# Shaping a minibinder to a PilZ domain

The site on this PilZ domain-containing protein from an Anaerolineales bacterium poses a mixed chemical problem. Greasy side chains lie beside exposed backbone groups and charges of both signs, so a binder has to cover nonpolar surface without stranding polar atoms that would otherwise be in water. All structures and binding effects described here are predictions, and none has been measured.

Target sequence: MSTQRKEPRKKLMAFTPVYDLRHKTLLGFVSDLTMKGAMVIGEKSVEVEKHFILGIEFPEAPPTMSATRIVVPARVAWCRQEEGPQNFNIGFEFTEVSAENGAVVEAVLARYQFRSVLDKSDLES

Starting binder, 88 residues: NPLAEYFKSDSTVIFYQKILIKNLKELLAEPELDEQFKRNVRNNKKAVEKLEKFLKEEKPPTKKNKKLLKEAKKLVKKLEKKIKKQEQ

Structure prediction before any mutation:
């Protein structure tokens, strides 16, 4: 069997709401996270290329960090409807990532990365 | 605290509740109960508690809100039992 491992970007099971800070609405919840962007599961479609100021509320940070929320400008790179009328996947690209925001994201990925999907998806692939 | 500001309709509250239940069900199906699993259980439990506080303080919950909240709390209890059983 191959020792080659898929390097899927990790599905984040930590409960992580994403807010549109300008219009004060809930956009959805982080499904996948990287240093450059996030996939968000949302209830409504969003316009591709639209820019948002996102508030992403991570559940906890390591003790060395002072904040569990970041404010990050982002652009909608894509939006795709899944099954059903209130099930959209929204791809955000962060347009600016400060060193402080980057450190928070990195710490969250190290602490709250959920690996179970990788083990379970072996059955479907 | 940010829930009141962002939860302007019952459909948004129900969406939030459905995501909580989805996460809890996926956690319940996890075969390995490592430290990351336990952290995820804790953070989702805190979200259930935050939502319960919101429903008590801001608006009378609907029957659907109450049903979904009860389901989420039941799932949290099942997860906590799973963790305790493993630690014995």
């Amino acid at each position: 069997m191959s020792t080659q491992r898929k390097e899927p970007r990790k599905k984040l099971m930590a409960f992580t709401p994403v807010y549109d800070l300008r219009h004060k609405t809930l956009l959805g919840f982080v499904s996948d996270l990287t240093m450059k962007g996030a996939m968000v599961i949302g209830e409504k479609s969003v316009e591709v290329e639209k820019h948002f100021i996102l508030g992403i509320e991570f559940p906890e940070a390591p003790p060395t960090m002072s904040a569990t929320r970041i404010v990050v400008p982002a652009r909608v790179a894509w939006c795709r409807q899944e099954e059903g009328p209130q099930n959209f996947n929204i791809g955000f690209e962060f347009t600016e990532v400060s060193a402080e925001n980057g450190a928070v994201v990195e710490a969250v990925l190290a602490r709250y990365q959920f690996r179970s999907v990788l083990d379970k998806s072996d059955l479907e692939s | 605290n940010p829930l009141a500001e962002y939860f302007k309709s019952d459909s948004t509250v129900i969406f939030y509740q459905k995501i909580l239940i989805k996460n809890l069900k996926e956690l319940l199906a996890e075969p390995e109960l490592d430290e990351q699993f336990k952290r995820n259980v804790r953070n989702n439990k805190k979200a259930v508690e935050k939502l319960e506080k919101f429903l008590k303080e801001e608006k009378p919950p609907t029957k659907k809100n109450k049903k979904l909240l009860k389901e989420a709390k039941k799932l949290v209890k099942k997860l906590e039992k799973k963790i305790k059983k493993q630690e014995q």

Each round applies one or two replacements to the incumbent, the best design so far, and is judged against it. Target residues are always labelled as such; all others belong to the binder.

## Round 1: Lys8Tyr + Ile19Leu

Lys8, in a loop, hydrogen-bonds to the backbone of target His23, while Ile19 in helix 2 rests against target Phe15 and Phe29. The pair underperforms in silico and is dropped. Tyr8 trades the hydrogen bond for contact with target Leu26, and Leu19 leaves both aromatic rings for target Ile41. Either loss could be responsible.

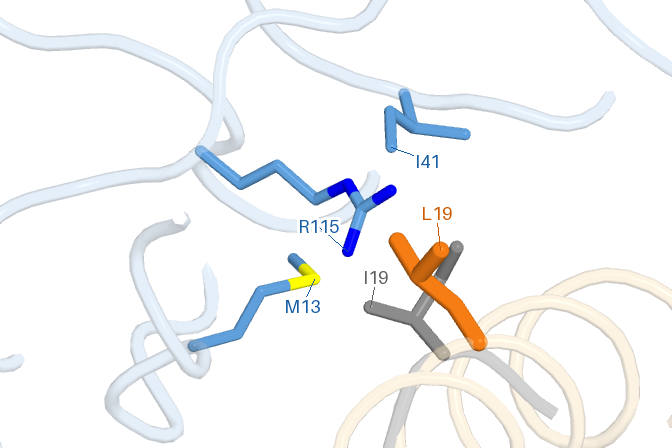
Ile19Leu near target Met13, Ile41 and Arg115, with the old binder overlaid on the new pose: old side chain gray, new one orange, target residues blue. Throughout, dashed lines are the polar contacts of just the one model drawn; the discussion ignores those that don't recur across predictions.

## Round 2: Lys46Asn

Lys46 sits in helix 3 with no lasting target contact. Predicted affinity is about unchanged, so the incumbent stays. Asn46 finds no partner either, which probably explains why the charge is not missed.

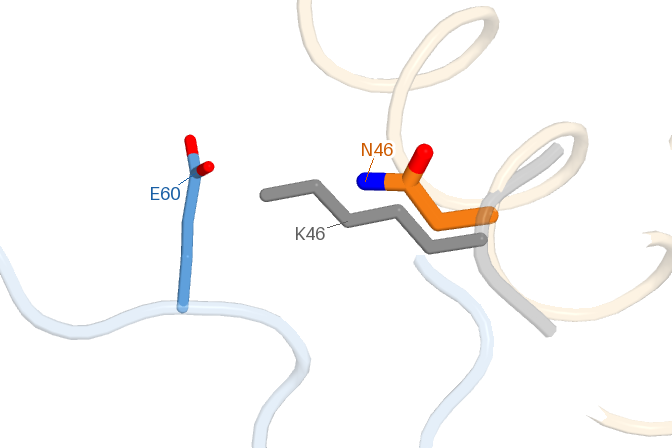
Lys46Asn beside target Glu60.

## Round 3: Arg39Tyr + Lys46Arg

Arg39 in helix 3 lies against target Arg111 and Tyr112 and hydrogen-bonds to the backbone of the former, despite their like charges. Lys46 is still unengaged. These replacements are expected to reduce affinity and are discarded. Tyr39 keeps the packing but loses the hydrogen bond, while Arg46 gains a salt bridge to target Glu60. Perhaps an exposed ion pair cannot make up for the backbone bond.

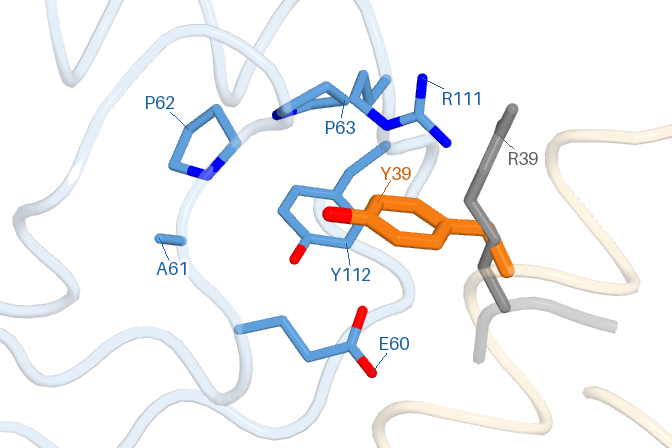
Arg39Tyr with target Glu60, Arg111 and Tyr112.

## Round 4: Thr12Arg + Arg42Glu

Thr12, early in helix 2, touches target Leu26, and Arg42 in helix 3 pairs with target Glu60. The variant underperforms in silico, leaving the incumbent in place. Arg12 bridges to target Glu43 but also approaches the positive target Lys44, and Glu42 has no steady partner. The pose shifts, pulling Tyr6 off target Tyr19 and Lys24. Unfavorable charge placement at either position is a plausible cause.

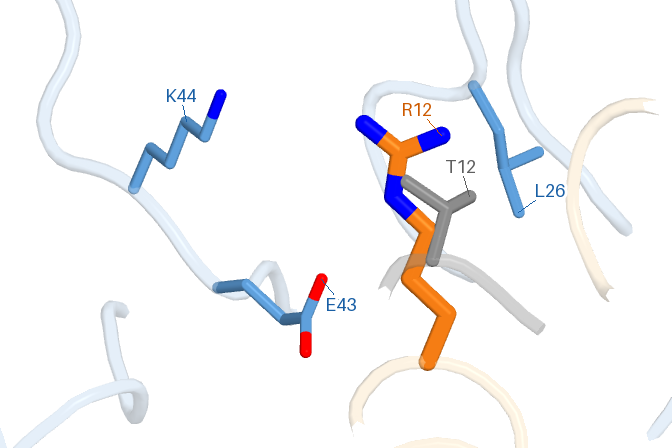
Thr12Arg with target Leu26, Glu43 and Lys44.

## Round 5: Ile19His + Asn23Ile

Both positions are in helix 2, with Ile19 against target Phe15 and Phe29 and Asn23 against target Met13. Together the replacements are expected to enhance affinity, and this design becomes the incumbent. His19 and Ile23 keep the same partners, while Asn43 gains a hydrogen bond to target Tyr112. A flat imidazole may fit the aromatic rings well, and a hydrocarbon should suit methionine better than an amide does, but the credit cannot be divided.

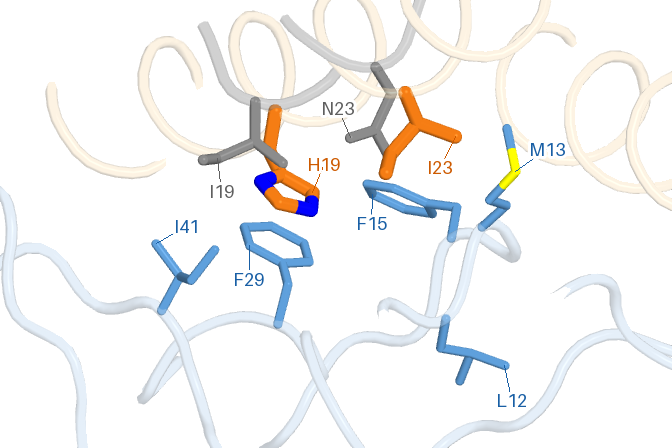
Ile19His + Asn23Ile with target Met13, Phe15 and Phe29.

## Round 6: Leu20Ala + Ile23Leu

Leu20 in helix 2 touches target Phe15, and the recently added Ile23 touches target Met13. This pair outperforms the incumbent in silico and is carried forward. Ala20 still meets target Phe15, and Leu23 now reaches both target residues. Asn40 and Asn43 gain hydrogen bonds to the backbone of target Ala14 and Phe15, respectively, although Lys8 loses its own backbone bonds. Less bulk at 20 and a different branch point at 23 may let the helices settle closer.

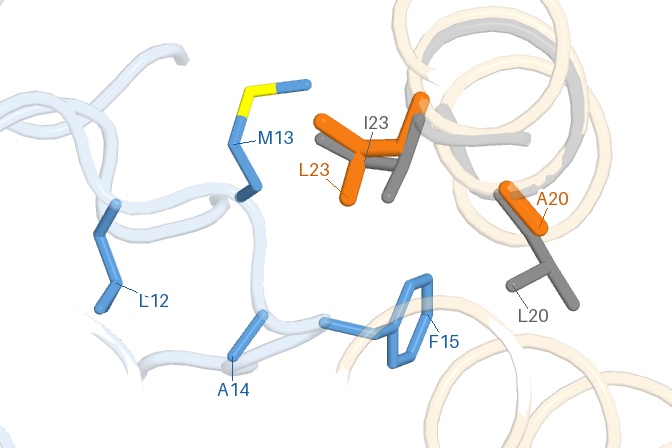
Leu20Ala + Ile23Leu with target Met13, Ala14 and Phe15.

## Round 7: Leu3Val + Pro31Gln

Leu3 in helix 1 only grazes target Tyr19, and the loop residue Pro31 has no regular partner. The result is level with the incumbent in silico, and neither replacement is kept. Val3 and Gln31 make no steady contact, suggesting that both positions are peripheral.

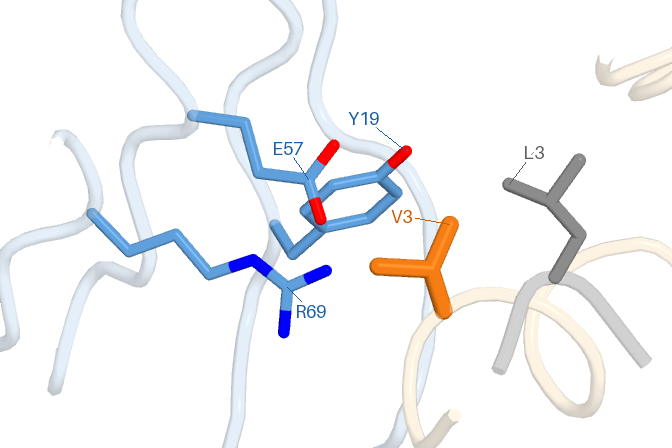
Leu3Val near target Tyr19, Glu57 and Arg69.

## Round 8: Glu5Ala + Phe15Leu

Glu5 in helix 1 forms a salt bridge with target Lys24. The binder's Phe15, in helix 2, spreads across target Leu26, Gly28, Phe29, Gly42 and Glu43. Affinity is expected to fall, so the pair is set aside. Ala5 cannot form the bridge, and Leu15 no longer reaches the glycines. Glycine leaves a shallow surface that a broad ring probably covers better, though the lost ion pair may also matter.

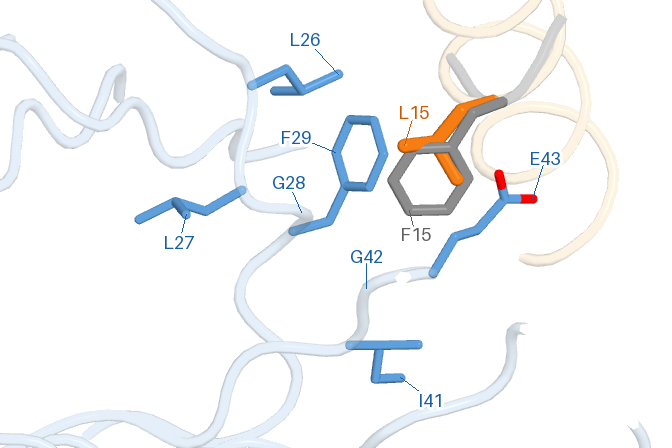
Phe15Leu with target Leu26, Gly28, Phe29, Gly42 and Glu43.

## Round 9: Gln36Asn

Gln36 in helix 3 hydrogen-bonds to the backbone of target Gln113. Shortening it has no clear effect on predicted affinity, and the incumbent stands. Asn36 makes the same bond and nestles against that residue, so the shorter amide apparently has enough reach.

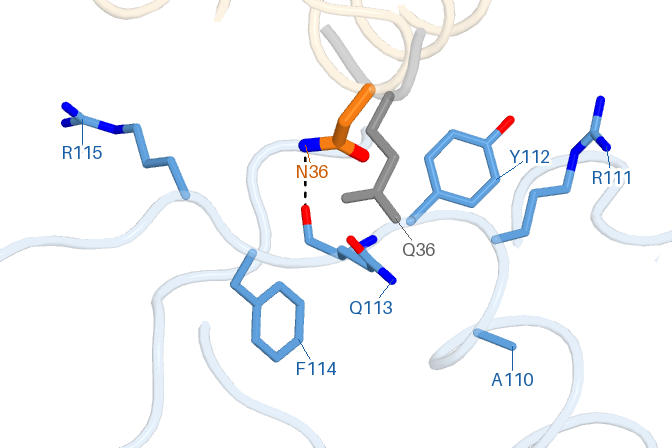
Gln36Asn with target Arg111, Tyr112 and Gln113.

## Round 10: Arg39Ala + Lys50Tyr

Arg39 still holds target Arg111 and Tyr112, while Lys50, further along helix 3, pairs with target Glu57. In silico the variant underperforms, and it is not retained. Ala39 touches only target Tyr112, Tyr50 has no steady contact, and Gln36 and Asn40 lose backbone hydrogen bonds. Arg39 may brace this polar network, which would fit round 3, but neither round changes it alone.

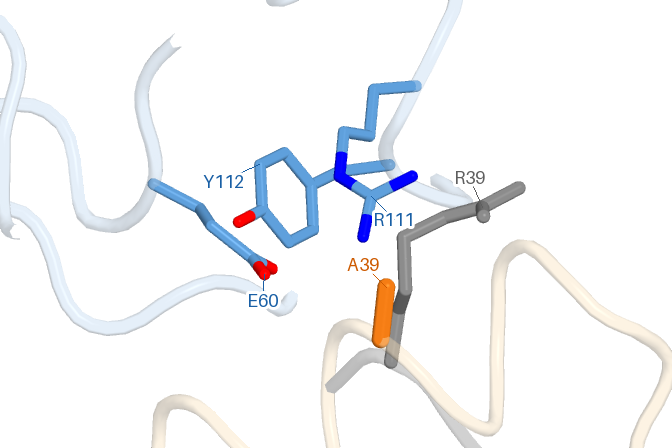
Arg39Ala with target Glu60, Arg111 and Tyr112.

## Round 11: Lys22Pro + Asn40Arg

Lys22 in helix 2 just brushes target Ile41. Asn40 in helix 3 sits against target Met13 and bonds to the backbone of target Ala14. The pair is expected to reduce affinity sharply and is rejected. No reliable binding arrangement emerges, so there are no new contacts to read. Proline tends to disrupt a helix, and arginine may be too long for the space asparagine fills; either could suffice.

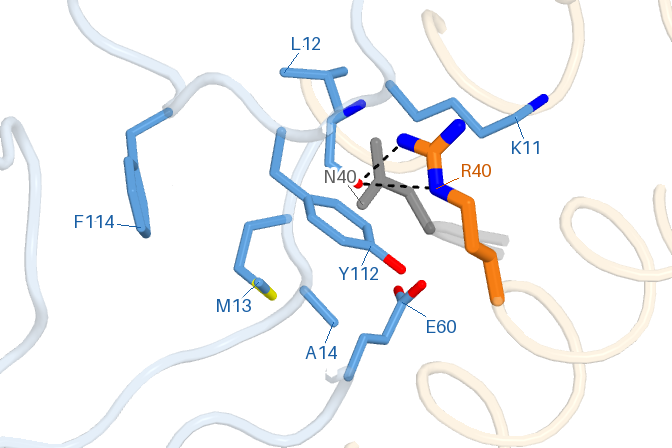
Asn40Arg near target Met13, Ala14, Tyr112 and Phe114.

## Round 12: Phe15Ile + Asn44Tyr

The binder's Phe15 covers the patch around target Gly28 and Phe29, and Asn44 in helix 3 bonds to the backbone of target Met13. This variant underperforms by a wide margin in silico and goes no further. Again its placement on the target is too uncertain to interpret. Isoleucine, like leucine, lacks a flat face, and tyrosine may crowd a close backbone contact, but both explanations are conjecture.

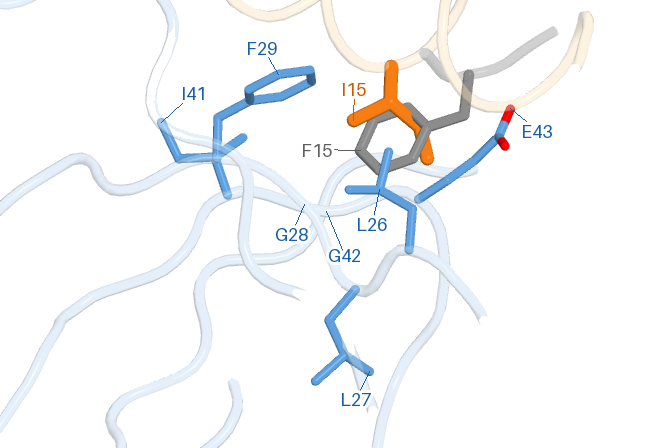
Phe15Ile near target Leu26, Gly28, Phe29 and Gly42.

## Round 13: Ser11Gly + Gln36Arg

Ser11 in helix 2 makes only glancing contact with target Glu43, and Gln36 bonds to the backbone of target Gln113. Predicted affinity holds about steady, so the incumbent remains. Gly11 is just as marginal, while Arg36 preserves the bond and leans on target Arg111. Position 36 seems to accept hydrogen-bond donors of quite different lengths.

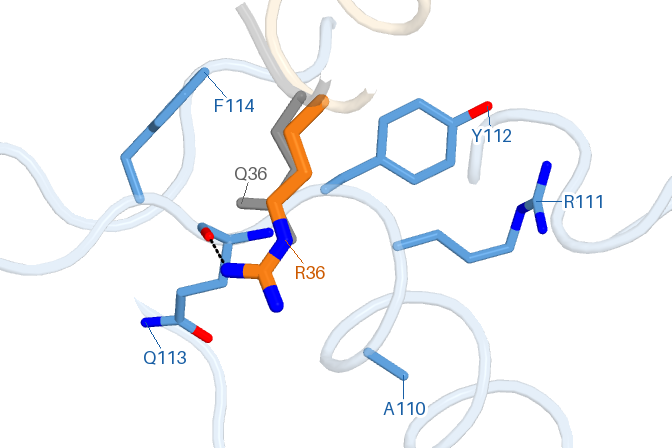
Gln36Arg with target Arg111, Tyr112 and Gln113.

## Round 14: Thr12Asp

Thr12 rests on target Leu26. This single replacement is expected to enhance affinity and joins the incumbent. Asp12 hardly touches that leucine, while elsewhere Lys8 gains a bond to the backbone of target Lys24 and Glu30 loses a salt bridge to target Arg115. These contacts do not clearly explain the gain. One possibility is that a negative charge stabilizes the amino-terminal end of helix 2.

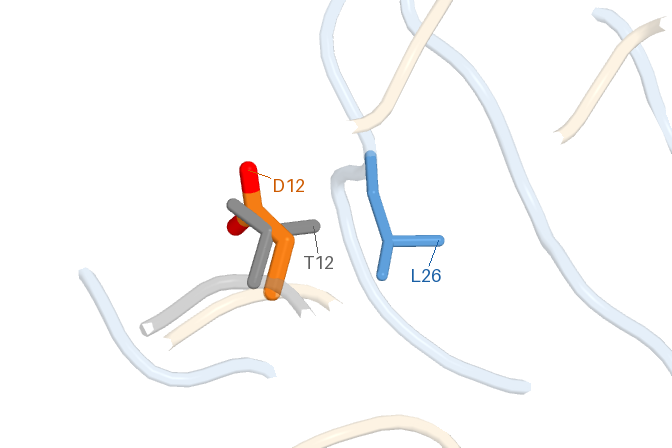
Thr12Asp beside target Leu26.

## Round 15: Tyr6Phe + Arg42Leu

Tyr6 in helix 1 lies among target Tyr19, Leu21, Lys24 and Thr25, and Arg42 pairs with target Glu60. The variant roughly ties the incumbent in silico and is not adopted. Phe6 keeps the same neighbors, so the hydroxyl looks dispensable. Leu42 gives up the salt bridge, though new interactions of Glu30 and Glu32 with target Arg115 may compensate. Losing that bridge is therefore unlikely to be the whole story in round 4.

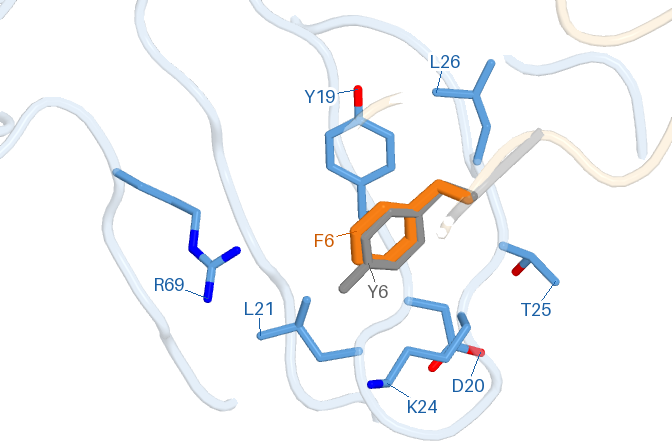
Tyr6Phe with target Tyr19, Leu21, Lys24 and Thr25.

## Round 16: Ala20Lys + Lys22Tyr

Ala20 touches target Phe15, and Lys22 sits near the like-charged target Lys11. A large drop in affinity is expected, and the incumbent is kept. Tyr22 hydrogen-bonds to target Lys11 and meets target Pro85, and Lys20 still touches target Phe15. However, Leu27 and Glu30 come away from target Phe114, and Asn40 loses its bond to target Ala14. Renewed bulk at 20, now charged, may wedge the interface open, although Tyr22 could share the blame.

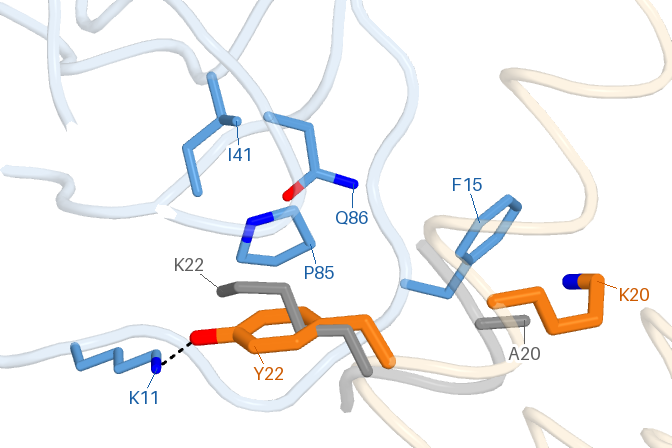
Ala20Lys + Lys22Tyr with target Lys11, Phe15 and Pro85.

## Round 17: Pro2Glu + His19Leu

Pro2 in helix 1 has no steady target contact, while His19 lies against target Phe15 and Phe29. The pair heavily underperforms in silico and is discarded. Glu2 is also unengaged, Leu19 keeps both aromatic partners, and Asn43 slips off target Ala14. So small a change in contacts does not explain the size of the loss. Leu19 also appears in round 1, hinting at a poor fit, though it is never tested alone.

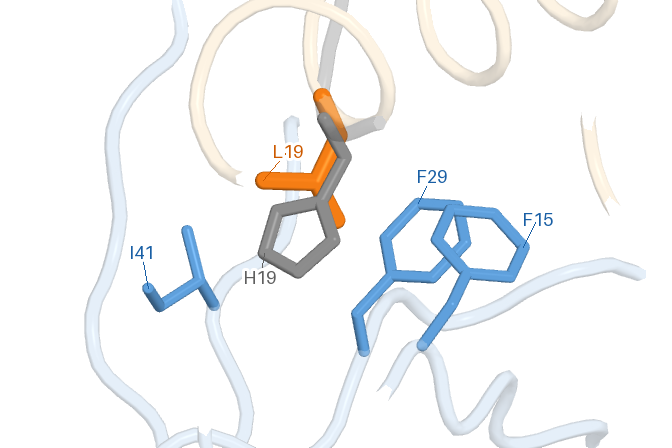
His19Leu with target Phe15, Phe29 and Ile41.

## Round 18: Asp12Asn + Glu30Lys

Asp12 skims target Leu26, and the loop residue Glu30 rests against target Phe114. These replacements are expected to reduce affinity greatly, and neither is kept. Asn12 remains marginal, and Lys30 moves to target Met13. Glu5, Tyr6 and Lys8 lose contacts with target Leu21 or Lys24. Removing the charge at 12 may undo its benefit, while a positive charge at 30 may sit poorly near target Arg115.

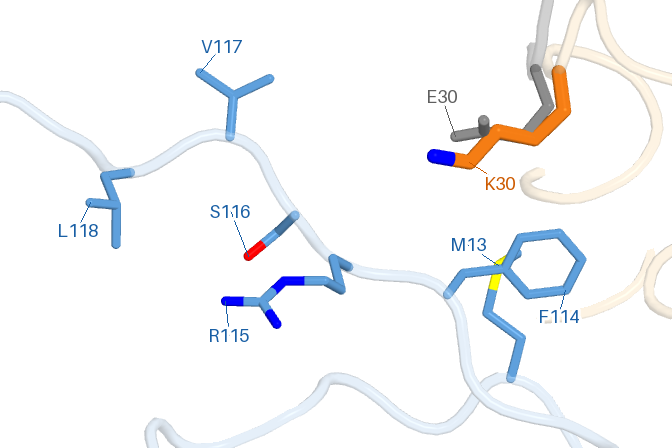
Glu30Lys with target Met13, Phe114 and Arg115.

## What this target wants from a binder

The best design is the incumbent from round 14, carrying Thr12Asp + Ile19His + Leu20Ala + Asn23Leu. It far outperforms the start in silico, and its interface is predicted with confidence.

Final sequence: NPLAEYFKSDSDVIFYQKHAIKLLKELLAEPELDEQFKRNVRNNKKAVEKLEKFLKEEKPPTKKNKKLLKEAKKLVKKLEKKIKKQEQ

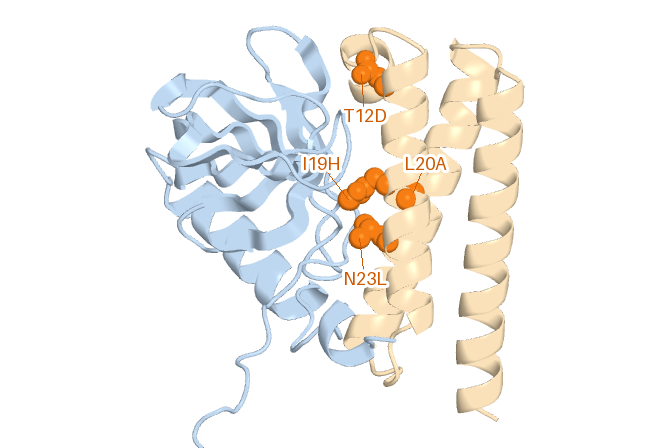
The final complex, with the target pale blue, the binder pale orange and side chains that differ from the start shown as orange spheres.

The predictions favor a closely fitted helix 2. That means a broad aromatic ring at 15 over target Gly28 and Gly42, histidine at 19 against target Phe15 and Phe29, a small residue at 20, and leucine at 23 spanning target Met13 and Phe15. Aspartate is preferred at 12 despite making little contact, and it is the only gain traced to a single replacement. In helix 1, either tyrosine or phenylalanine serves at 6.

Helix 3 supplies the polar fit. Asn40, Asn43 and Asn44 bond to the target backbone from Met13 to Phe15, and Arg39 bonds to that of target Arg111. Position 36 tolerates glutamine, asparagine or arginine, and the salt bridges to target Glu60 look less important than the backbone bonds.

With the caution that each was tested alongside another replacement, the predictions argue against aliphatic residues at 15, leucine at 19, lysine at 20 or 30, proline at 22, bulky residues at 40 or 44, and removing Arg39. They favor preserving the close fit to the target's aromatic rings and backbone over adding an exposed salt bridge or hydrogen bond at the rim.